# A minibinder for a DUF493 domain-containing protein

The target is a DUF493 domain-containing protein from the FCB group.

Target sequence: MQLDPNSTKDFFMIEGPSEIEYPCLWNFKIIGREEEHMRRAIAKIVGNSDYTLTFSNQSRHGKYRSLNLDMVVLDESHRLNIYEALRHHRSIQIVL

Starting binder: NKFYLIKAEGLEGVLEFLDISEAAGFSNMSQMKELVRKDPKYLKVGEKYLKKFLKASQKGASKEELKKIVKEATDAFEKIVLDQ

Computed backbone of the complex, before any changes:
Amino acid sequence: MQLDPNSTKDFFMIEGPSEIEYPCLWNFKIIGREEEHMRRAIAKIVGNSDYTLTFSNQSRHGKYRSLNLDMVVLDESHRLNIYEALRHHRSIQIVL
Amino acid sequence: NKFYLIKAEGLEGVLEFLDISEAAGFSNMSQMKELVRKDPKYLKVGEKYLKKFLKASQKGASKEELKKIVKEATDAFEKIVLDQ
Repeated sequence: MQLDPNSTKDFFMIEGPSEIEYPCLWNFKIIGREEEHMRRAIAKIVGNSDYTLTFSNQSRHGKYRSLNLDMVVLDESHRLNIYEALRHHRSIQIVL
Repeated sequence: NKFYLIKAEGLEGVLEFLDISEAAGFSNMSQMKELVRKDPKYLKVGEKYLKKFLKASQKGASKEELKKIVKEATDAFEKIVLDQ
């Protein structure tokens, strides 16, 4: 990180990537306590869409685990609706 | 290509880094932003990866290289969440 001590602003201008082009493959990392409950919740939320659900990691004491949900999202509304449904489900603690 | 004005450190900088990452399609950042606001451990990880992202961007890193940095950040956040 570079800071200019003579600057009145601590800001960088960077060139970032372009906006998301839909449809696209999206990864949701889903963390919760009960893998089978999480898998059932995800199936219900995703519905009839094709998806892949793979194990990612488990906490040191086995209290939490993470799953990777990979699916095609059709537009921003679809992506955000899936995300919000996941994060608010009782079987899901965190969505990254 | 888009240009972003981003603070190089602190909560404001980390939140903007996460916004850029989500807008670019690298990851979902809404809950990560919540964690960063609430817990210094997440903020500290965010600052580490903000600095790495800015350094790479200033050197002309490709979209793929920037995406890799964001993935590393997400993996680091995941580890903290899993160890709670």

All structures and binding effects here are model predictions, and experiments might show something different.

1. The I6M+E78L variant is predicted to bind less tightly than the starting binder, which remains the working design. Glu78, in the binder's fourth helix, forms a salt bridge with target Lys29 and hydrogen bonds to target Ser56, Asn57 and Ser66. Leucine trades these for nonpolar contact with target Ile31 and Leu96, probably a poor exchange. Binder Met6 may also contribute, keeping its strand's backbone bond to target Phe12 but no longer packing against that residue.

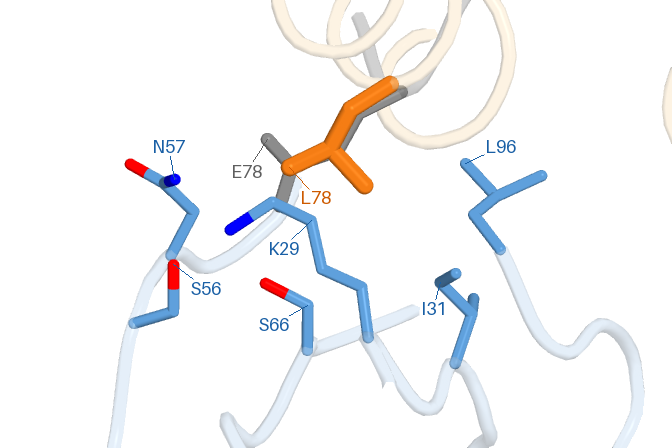
E78L near target Lys29, Ser56, Asn57 and Ser66, with the old side chain gray, the new one orange and target residues blue. Each close-up shows one of several predicted models, with close polar atoms joined by dashes; only those that persist from model to model count as bonds in the text.

2. For G25M+V81L, the predicted strength of binding persists. In the binder's fourth helix, Leu81 keeps valine's contacts with target Ile31 and Ile94 and also reaches Leu96, so this hydrophobic patch seems to have room for a larger group. Binder Met25, in a loop, finds no lasting partner. Neither replacement is kept.

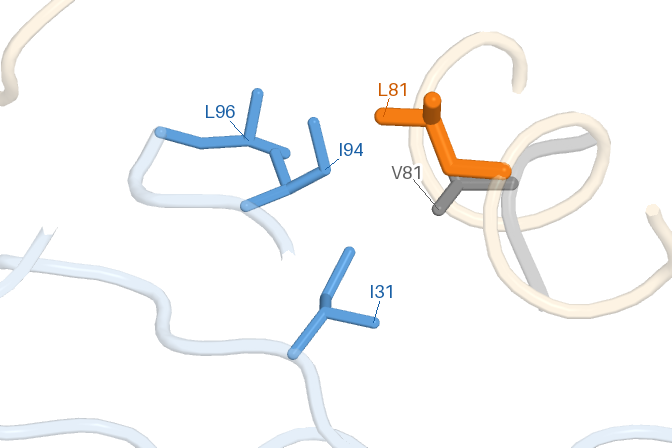
V81L beside target Ile31, Ile94 and Leu96.

3. Variant E22D+M32E+E78D is classed as strongly affinity-lowering in the prediction, and yields no reliable complex. Binder Glu22 and Glu78 normally pair with target Arg79 and Lys29, and aspartate, one carbon shorter, may not reach as well. M32E also puts a charge where methionine lay against target Leu96. Any of the three could be responsible.

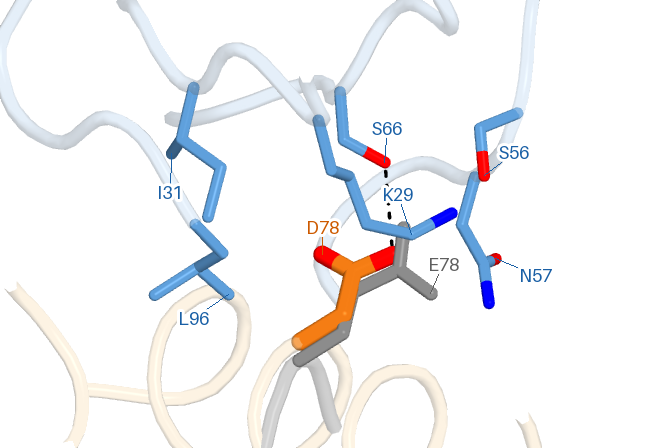
E78D among target Lys29, Ser56, Asn57 and Ser66.

4. Against the working design, K2R+K7Y+L82Q likely loses on binding by a wide margin, and the model cannot place it with confidence. Binder Lys2 had paired with target Glu19, and binder Lys7 had rested against target Asp10 and Phe11. Leu82, near the binder's C-terminus, had nestled among target Asn57, Ser59, Tyr64 and Arg65. Glutamine may fill that niche less well, though its effect is not isolated.

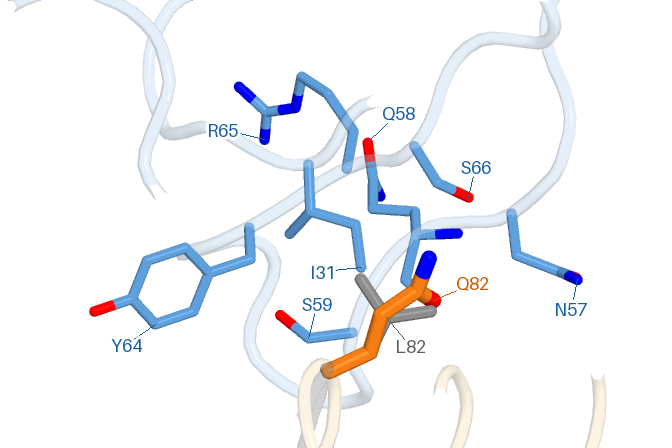
L82Q overlaid on the earlier design's pose, near target Asn57, Ser59, Tyr64 and Arg65.

5. Predicted affinity after N1D+Q31F+L54V stands level with that of the working design, which is retained. Binder Asp1 gives up a hydrogen bond to target Glu15 and brings a like charge near it. In the binder's second helix, Phe31 exchanges hydrogen bonds for contact with target Leu96, while still touching Ile94. Binder Val54 keeps target Phe12 but loses Ile14. New packing, including some by binder Leu82, may offset the losses.

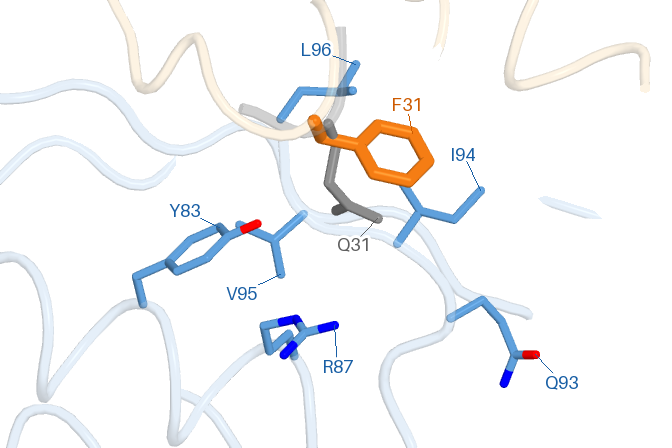
Q31F near target Tyr83, Ile94, Val95 and Leu96.

6. The N1Q+N28Q variant is predicted to bind far more tightly and becomes the working design. Each replacement lengthens an amide side chain by one carbon. Binder Gln1 still hydrogen-bonds to target Glu15. In the loop before the binder's second helix, Gln28 bonds to target Arg79 instead of Trp26 and stays against Tyr83. Binder Ala23 also gains a backbone bond with target Ile20. The longer reach at position 28 is a plausible cause, but the two replacements are not tested separately.

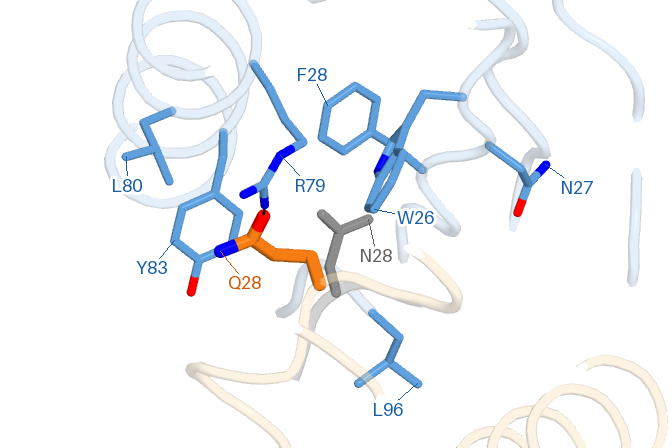
N28Q among target Trp26, Phe28, Arg79 and Tyr83.

7. For Q31E+K63E, the predicted strength of binding shrinks. Binder Glu31 bonds to target Tyr83 and pairs with Arg87, but loses glutamine's hydrogen bond to the backbone of target Val95. Binder Glu34 meanwhile loses its own salt bridge to Arg87, so the new ion pair seems merely to displace an old one. Glu63, in the binder's fourth helix, keeps lysine's contacts with target Pro17 and Ser18.

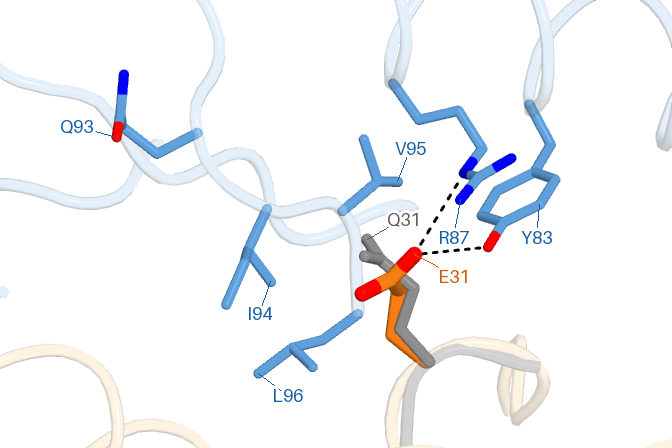
Q31E near target Tyr83, Arg87, Ile94 and Val95.

8. Variant Q31E+S57T+K63E is predicted to be affinity-lowering. In the binder's third helix, Thr57 touches target Ile14 as serine did, and binder Glu63 stays beside target Pro17 and Ser18. This time neither binder Glu31 nor Glu34 pairs with target Arg87, and the bond to target Val95 is again missing. A carboxylate may be poorly suited to lying against target Ile94 and Leu96.

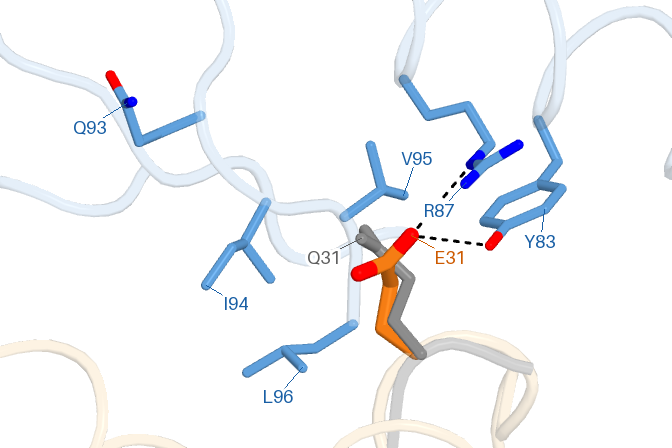
Q31E beside target Tyr83, Arg87, Ile94 and Leu96.

9. Against the working design, G25I+L54Y likely loses heavily on binding, with no dependable placement on the target. Leu54, in the binder's third helix, had fitted against target Phe12 and Ile14, where tyrosine may be too bulky. Binder Gly25 had only grazed the target. Since methionine was tolerated there, any harm from isoleucine might come from its branching close to the loop backbone.

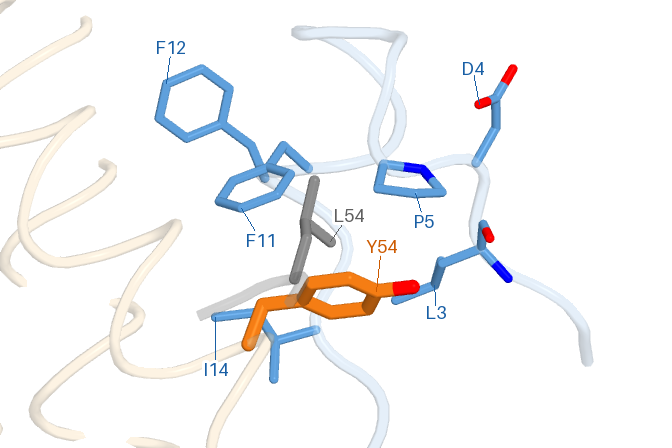
L54Y near target Phe11, Phe12 and Ile14.

10. Predicted affinity after F77N+V81R stands far below that of the working design, and no convincing complex emerges. Binder Arg81 would bring a charge to target Ile31 and Ile94, a patch that accepts valine or leucine. Binder Phe77 had little contact beyond brushing target Leu96, so asparagine there might instead weaken the binder's own packing.

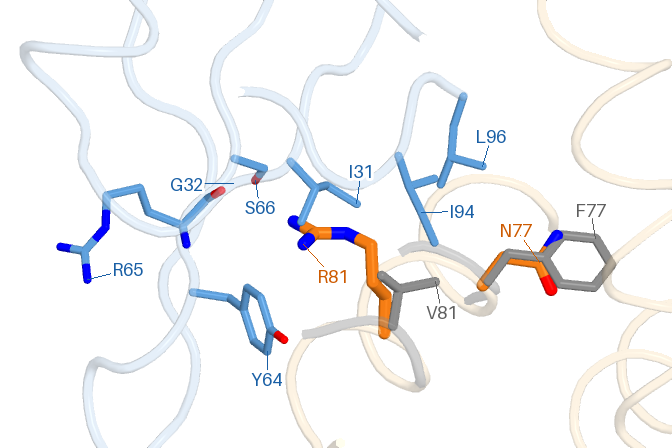
V81R and F77N overlaid on the earlier design's pose, near target Ile31, Ile94 and Leu96.

11. The M29S+K63E+T74V variant is predicted to bind more tightly, and all three replacements enter the working design. In the binder's fourth helix, Val74 settles against target Lys29, which threonine hardly reached; a methyl in place of a hydroxyl may suit lysine's hydrocarbon stem. Binder Glu63 preserves the contacts with target Pro17 and Ser18, and binder position 29 has no stable partner before or after. No single replacement can be credited, but K63E's presence here points to Q31E as the likelier liability in variants 7 and 8.

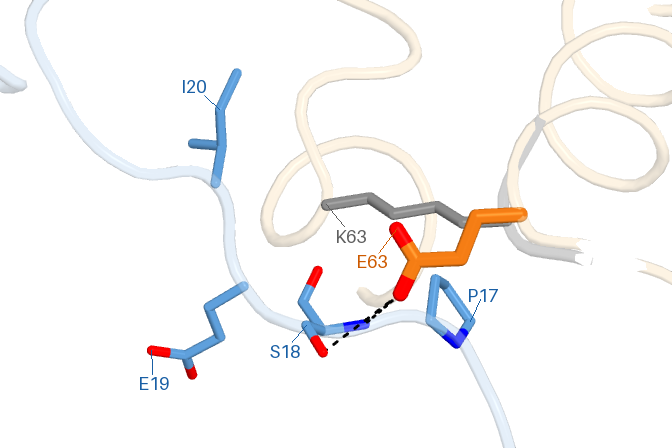
K63E beside target Pro17, Ser18 and Glu19.

12. For L54V+E78D, the predicted strength of binding shrinks sharply, and the binding mode becomes uncertain. Valine shortens the binder side chain that meets target Ile14, but this was tolerated in variant 5. Suspicion therefore falls on E78D, shared with variant 3. Binder position 78 apparently needs glutamate's length as well as its charge to engage target Lys29, Ser56, Asn57 and Ser66 together.

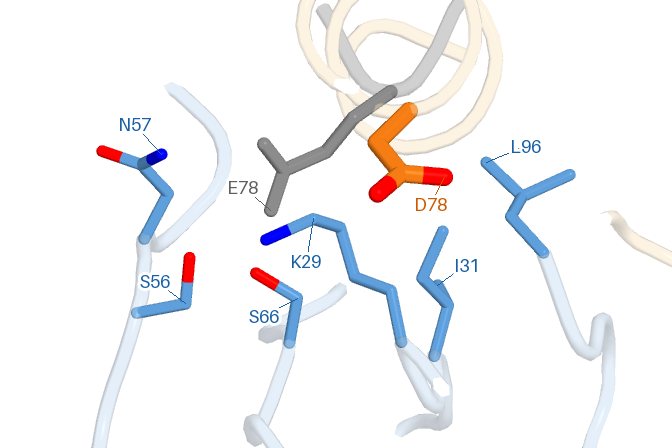
E78D overlaid on the earlier design's pose, among target Lys29, Ser56, Asn57 and Ser66.

13. Variant Q1E+E63L is classed as affinity-lowering by the model. Binder Glu1 places a negative charge near target Glu15, and binder Leu63 keeps target Pro17 but cannot make the side-chain hydrogen bonds to Ser18. The salt bridge from binder Lys2 to target Glu19 also disappears. Repulsion and lost polar contacts may both matter, although an acidic first residue was tolerated in variant 5.

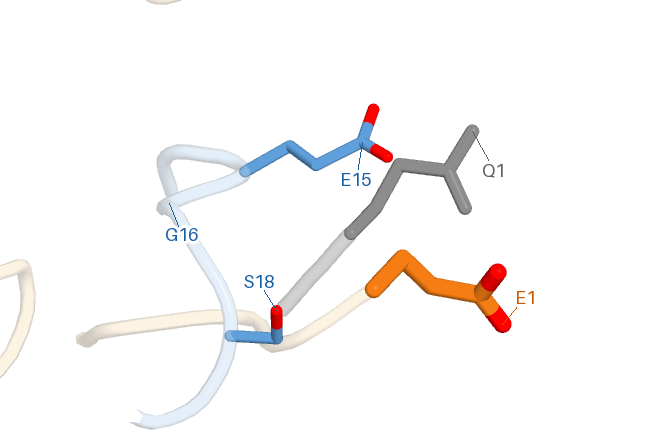
Q1E near target Glu15, Gly16 and Ser18.

14. Against the working design, Q28M+S57Y+E63I likely loses on binding. Binder Gln28 had lain against target Trp26, Phe28 and Tyr83 while bonding to Arg79; methionine, similar in length but lacking the amide, only skims this site. Binder Ile63 lets go of target Pro17 and Ser18, while binder Tyr57 merely reproduces serine's contacts. The two polar-to-nonpolar replacements are the likelier causes.

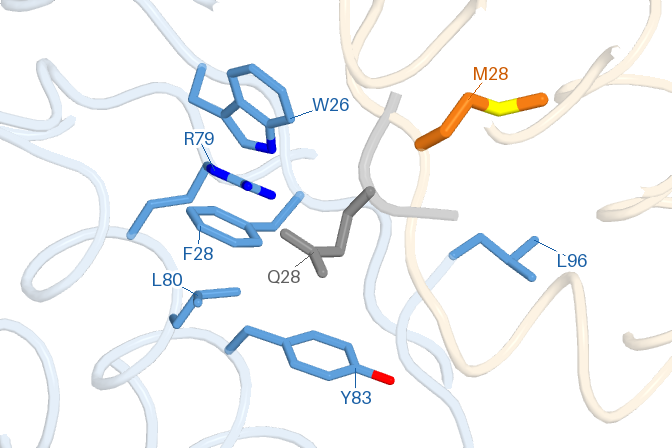
Q28M among target Trp26, Phe28, Arg79 and Tyr83.

15. Predicted affinity after I6T+M32L stands below that of the working design. Binder Leu32 improves contact with target Leu96, but binder Thr6 loses both the backbone bond to target Phe12 and the packing against Ile14, touching Phe11 instead. Binder Gln1 and Phe3 now bond to target Gly16 and Ile14, previously the partners of binder Lys2 and Tyr4. The strand appears to slip by one residue, perhaps because isoleucine helped hold it in register.

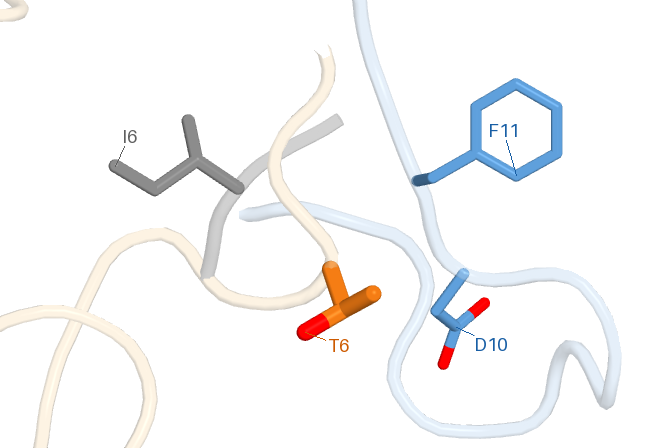
I6T near target Asp10 and Phe11, with the old binder overlaid on the new pose.

16. The Q31V+Q58V+D75Q variant is predicted to bind less tightly than the working design. Binder Val31 loses the hydrogen bond to target Val95 and makes only glancing contact with Tyr83 and Ile94. Binder positions 58 and 75 have little or no target contact in either form, though binder Ser57 loses its bond to the backbone of target Glu15. Valine may fit position 31 poorly, lacking both glutamine's amide and phenylalanine's reach.

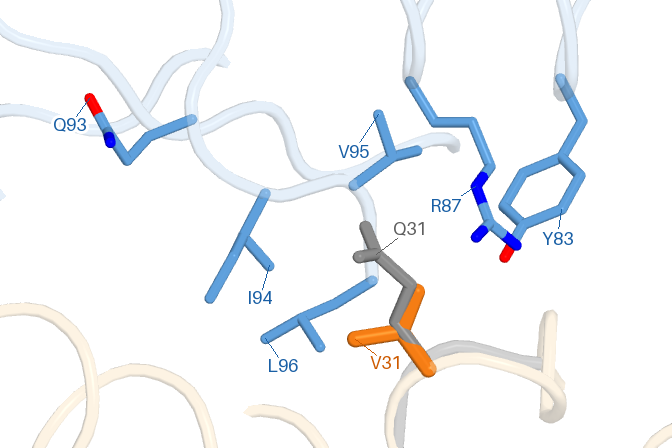
Q31V near target Tyr83, Ile94, Val95 and Leu96.

17. For Q28S+Q31G+E63K, the predicted strength of binding persists, and the working design is unchanged. Binder Ser28 hydrogen-bonds to target Trp26, binder Gly31 bonds through its backbone to target Tyr83, and binder Lys63 has no lasting contact. Considerable packing is lost, and the contacts do not fully explain the tie. None of the three replaced side chains seems indispensable.

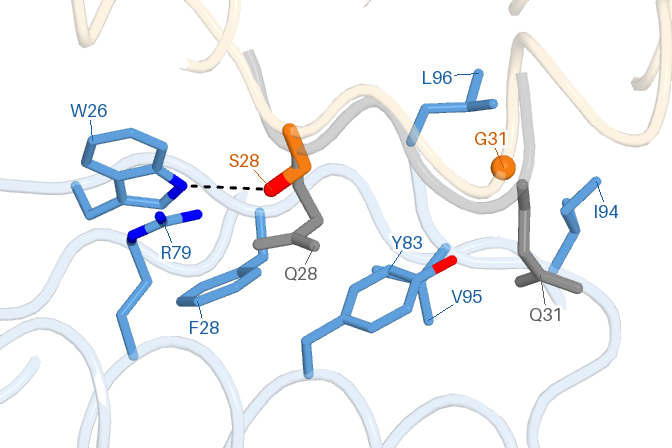
Q28S and Q31G near target Trp26, Arg79, Tyr83 and Ile94.

18. Variant F3M+E9A+Q28Y is predicted to be affinity-lowering. On the binder's strand, Met3 keeps target Met13 and Glu15 and adds Ile14, while binder position 9 had almost no contact to lose. Binder Tyr28 leaves the site by target Arg79 and only brushes Leu96, and binder Ser30 and Gln31 stop packing against target Tyr83. The ring may be too large for the loop's original arrangement.

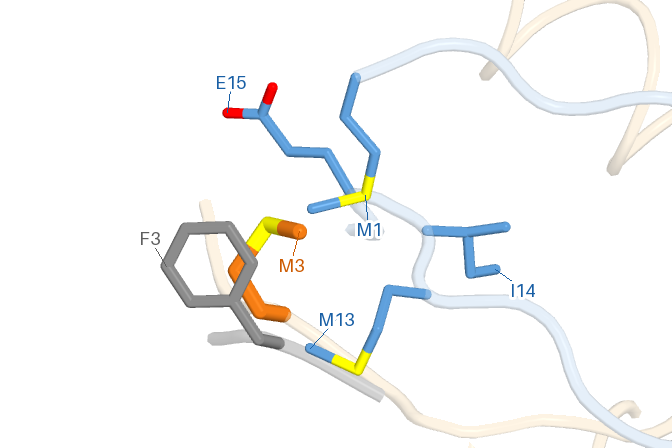
F3M beside target Met13, Ile14 and Glu15.

19. Against the working design, Q28I+D75Y likely loses on binding by a large margin. Binder Ile28 gives up the bond to target Arg79 and the contacts with Trp26, Phe28 and Tyr83, while binder Tyr75 only grazes target Asn57. Binder Glu22 no longer rests against Arg79, and binder Lys2 loses its salt bridge to target Glu19. Together with the methionine and tyrosine variants, this suggests that binder position 28 prefers a compact or flexible polar side chain.

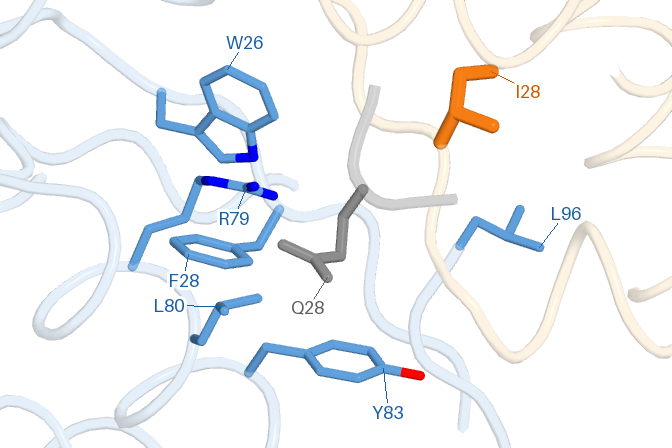
Q28I near target Trp26, Phe28, Arg79 and Tyr83.

The best design overall is variant 11, carrying N1Q+N28Q+M29S+K63E+T74V. It is predicted to bind far more tightly than the starting binder, with a confidently modelled interface.

Final binder: QKFYLIKAEGLEGVLEFLDISEAAGFSQSSQMKELVRKDPKYLKVGEKYLKKFLKASQKGASEEELKKIVKEAVDAFEKIVLDQ

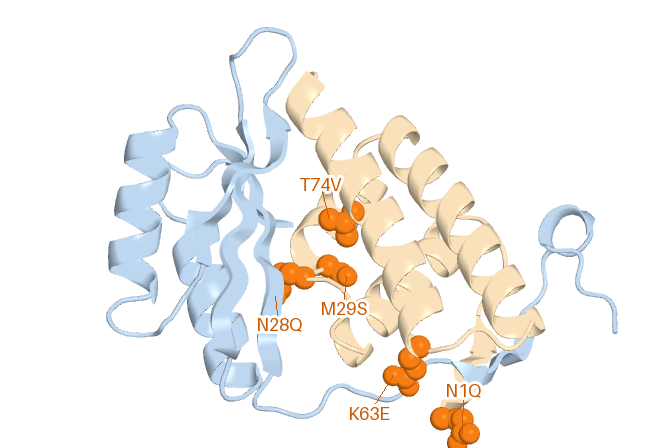
The final complex, with the target pale blue, the binder pale orange and side chains that differ from the start as orange spheres.

The predictions favor a binder strand paired in register with target Phe12, Ile14 and Gly16, with isoleucine at binder position 6 and a modest aliphatic side chain at 54. At the other end of the binder, they favor glutamate at 78 for target Lys29 and its polar neighbors, and valine or leucine at 81 for target Ile31 and Ile94. The best design also has valine at 74 and retains leucine at 82.

Between these regions, the predictions favor a hydrogen-bonding side chain at binder position 28, best of all glutamine reaching target Arg79. Binder Glu22 and Glu34 complement target Arg79 and Arg87. Position 31 of the binder accommodates glutamine, phenylalanine or glycine, position 63 glutamate or lysine, and the best design has a neutral amide at position 1 beside target Glu15.

On the binder, the predictions disfavor shortening or neutralizing Glu78, a charge at 81, a large ring at 54, glutamate or valine at 31, and hydrophobic side chains at 28 or 63. Because every variant combines replacements, the preferences that recur across several variants are the best supported.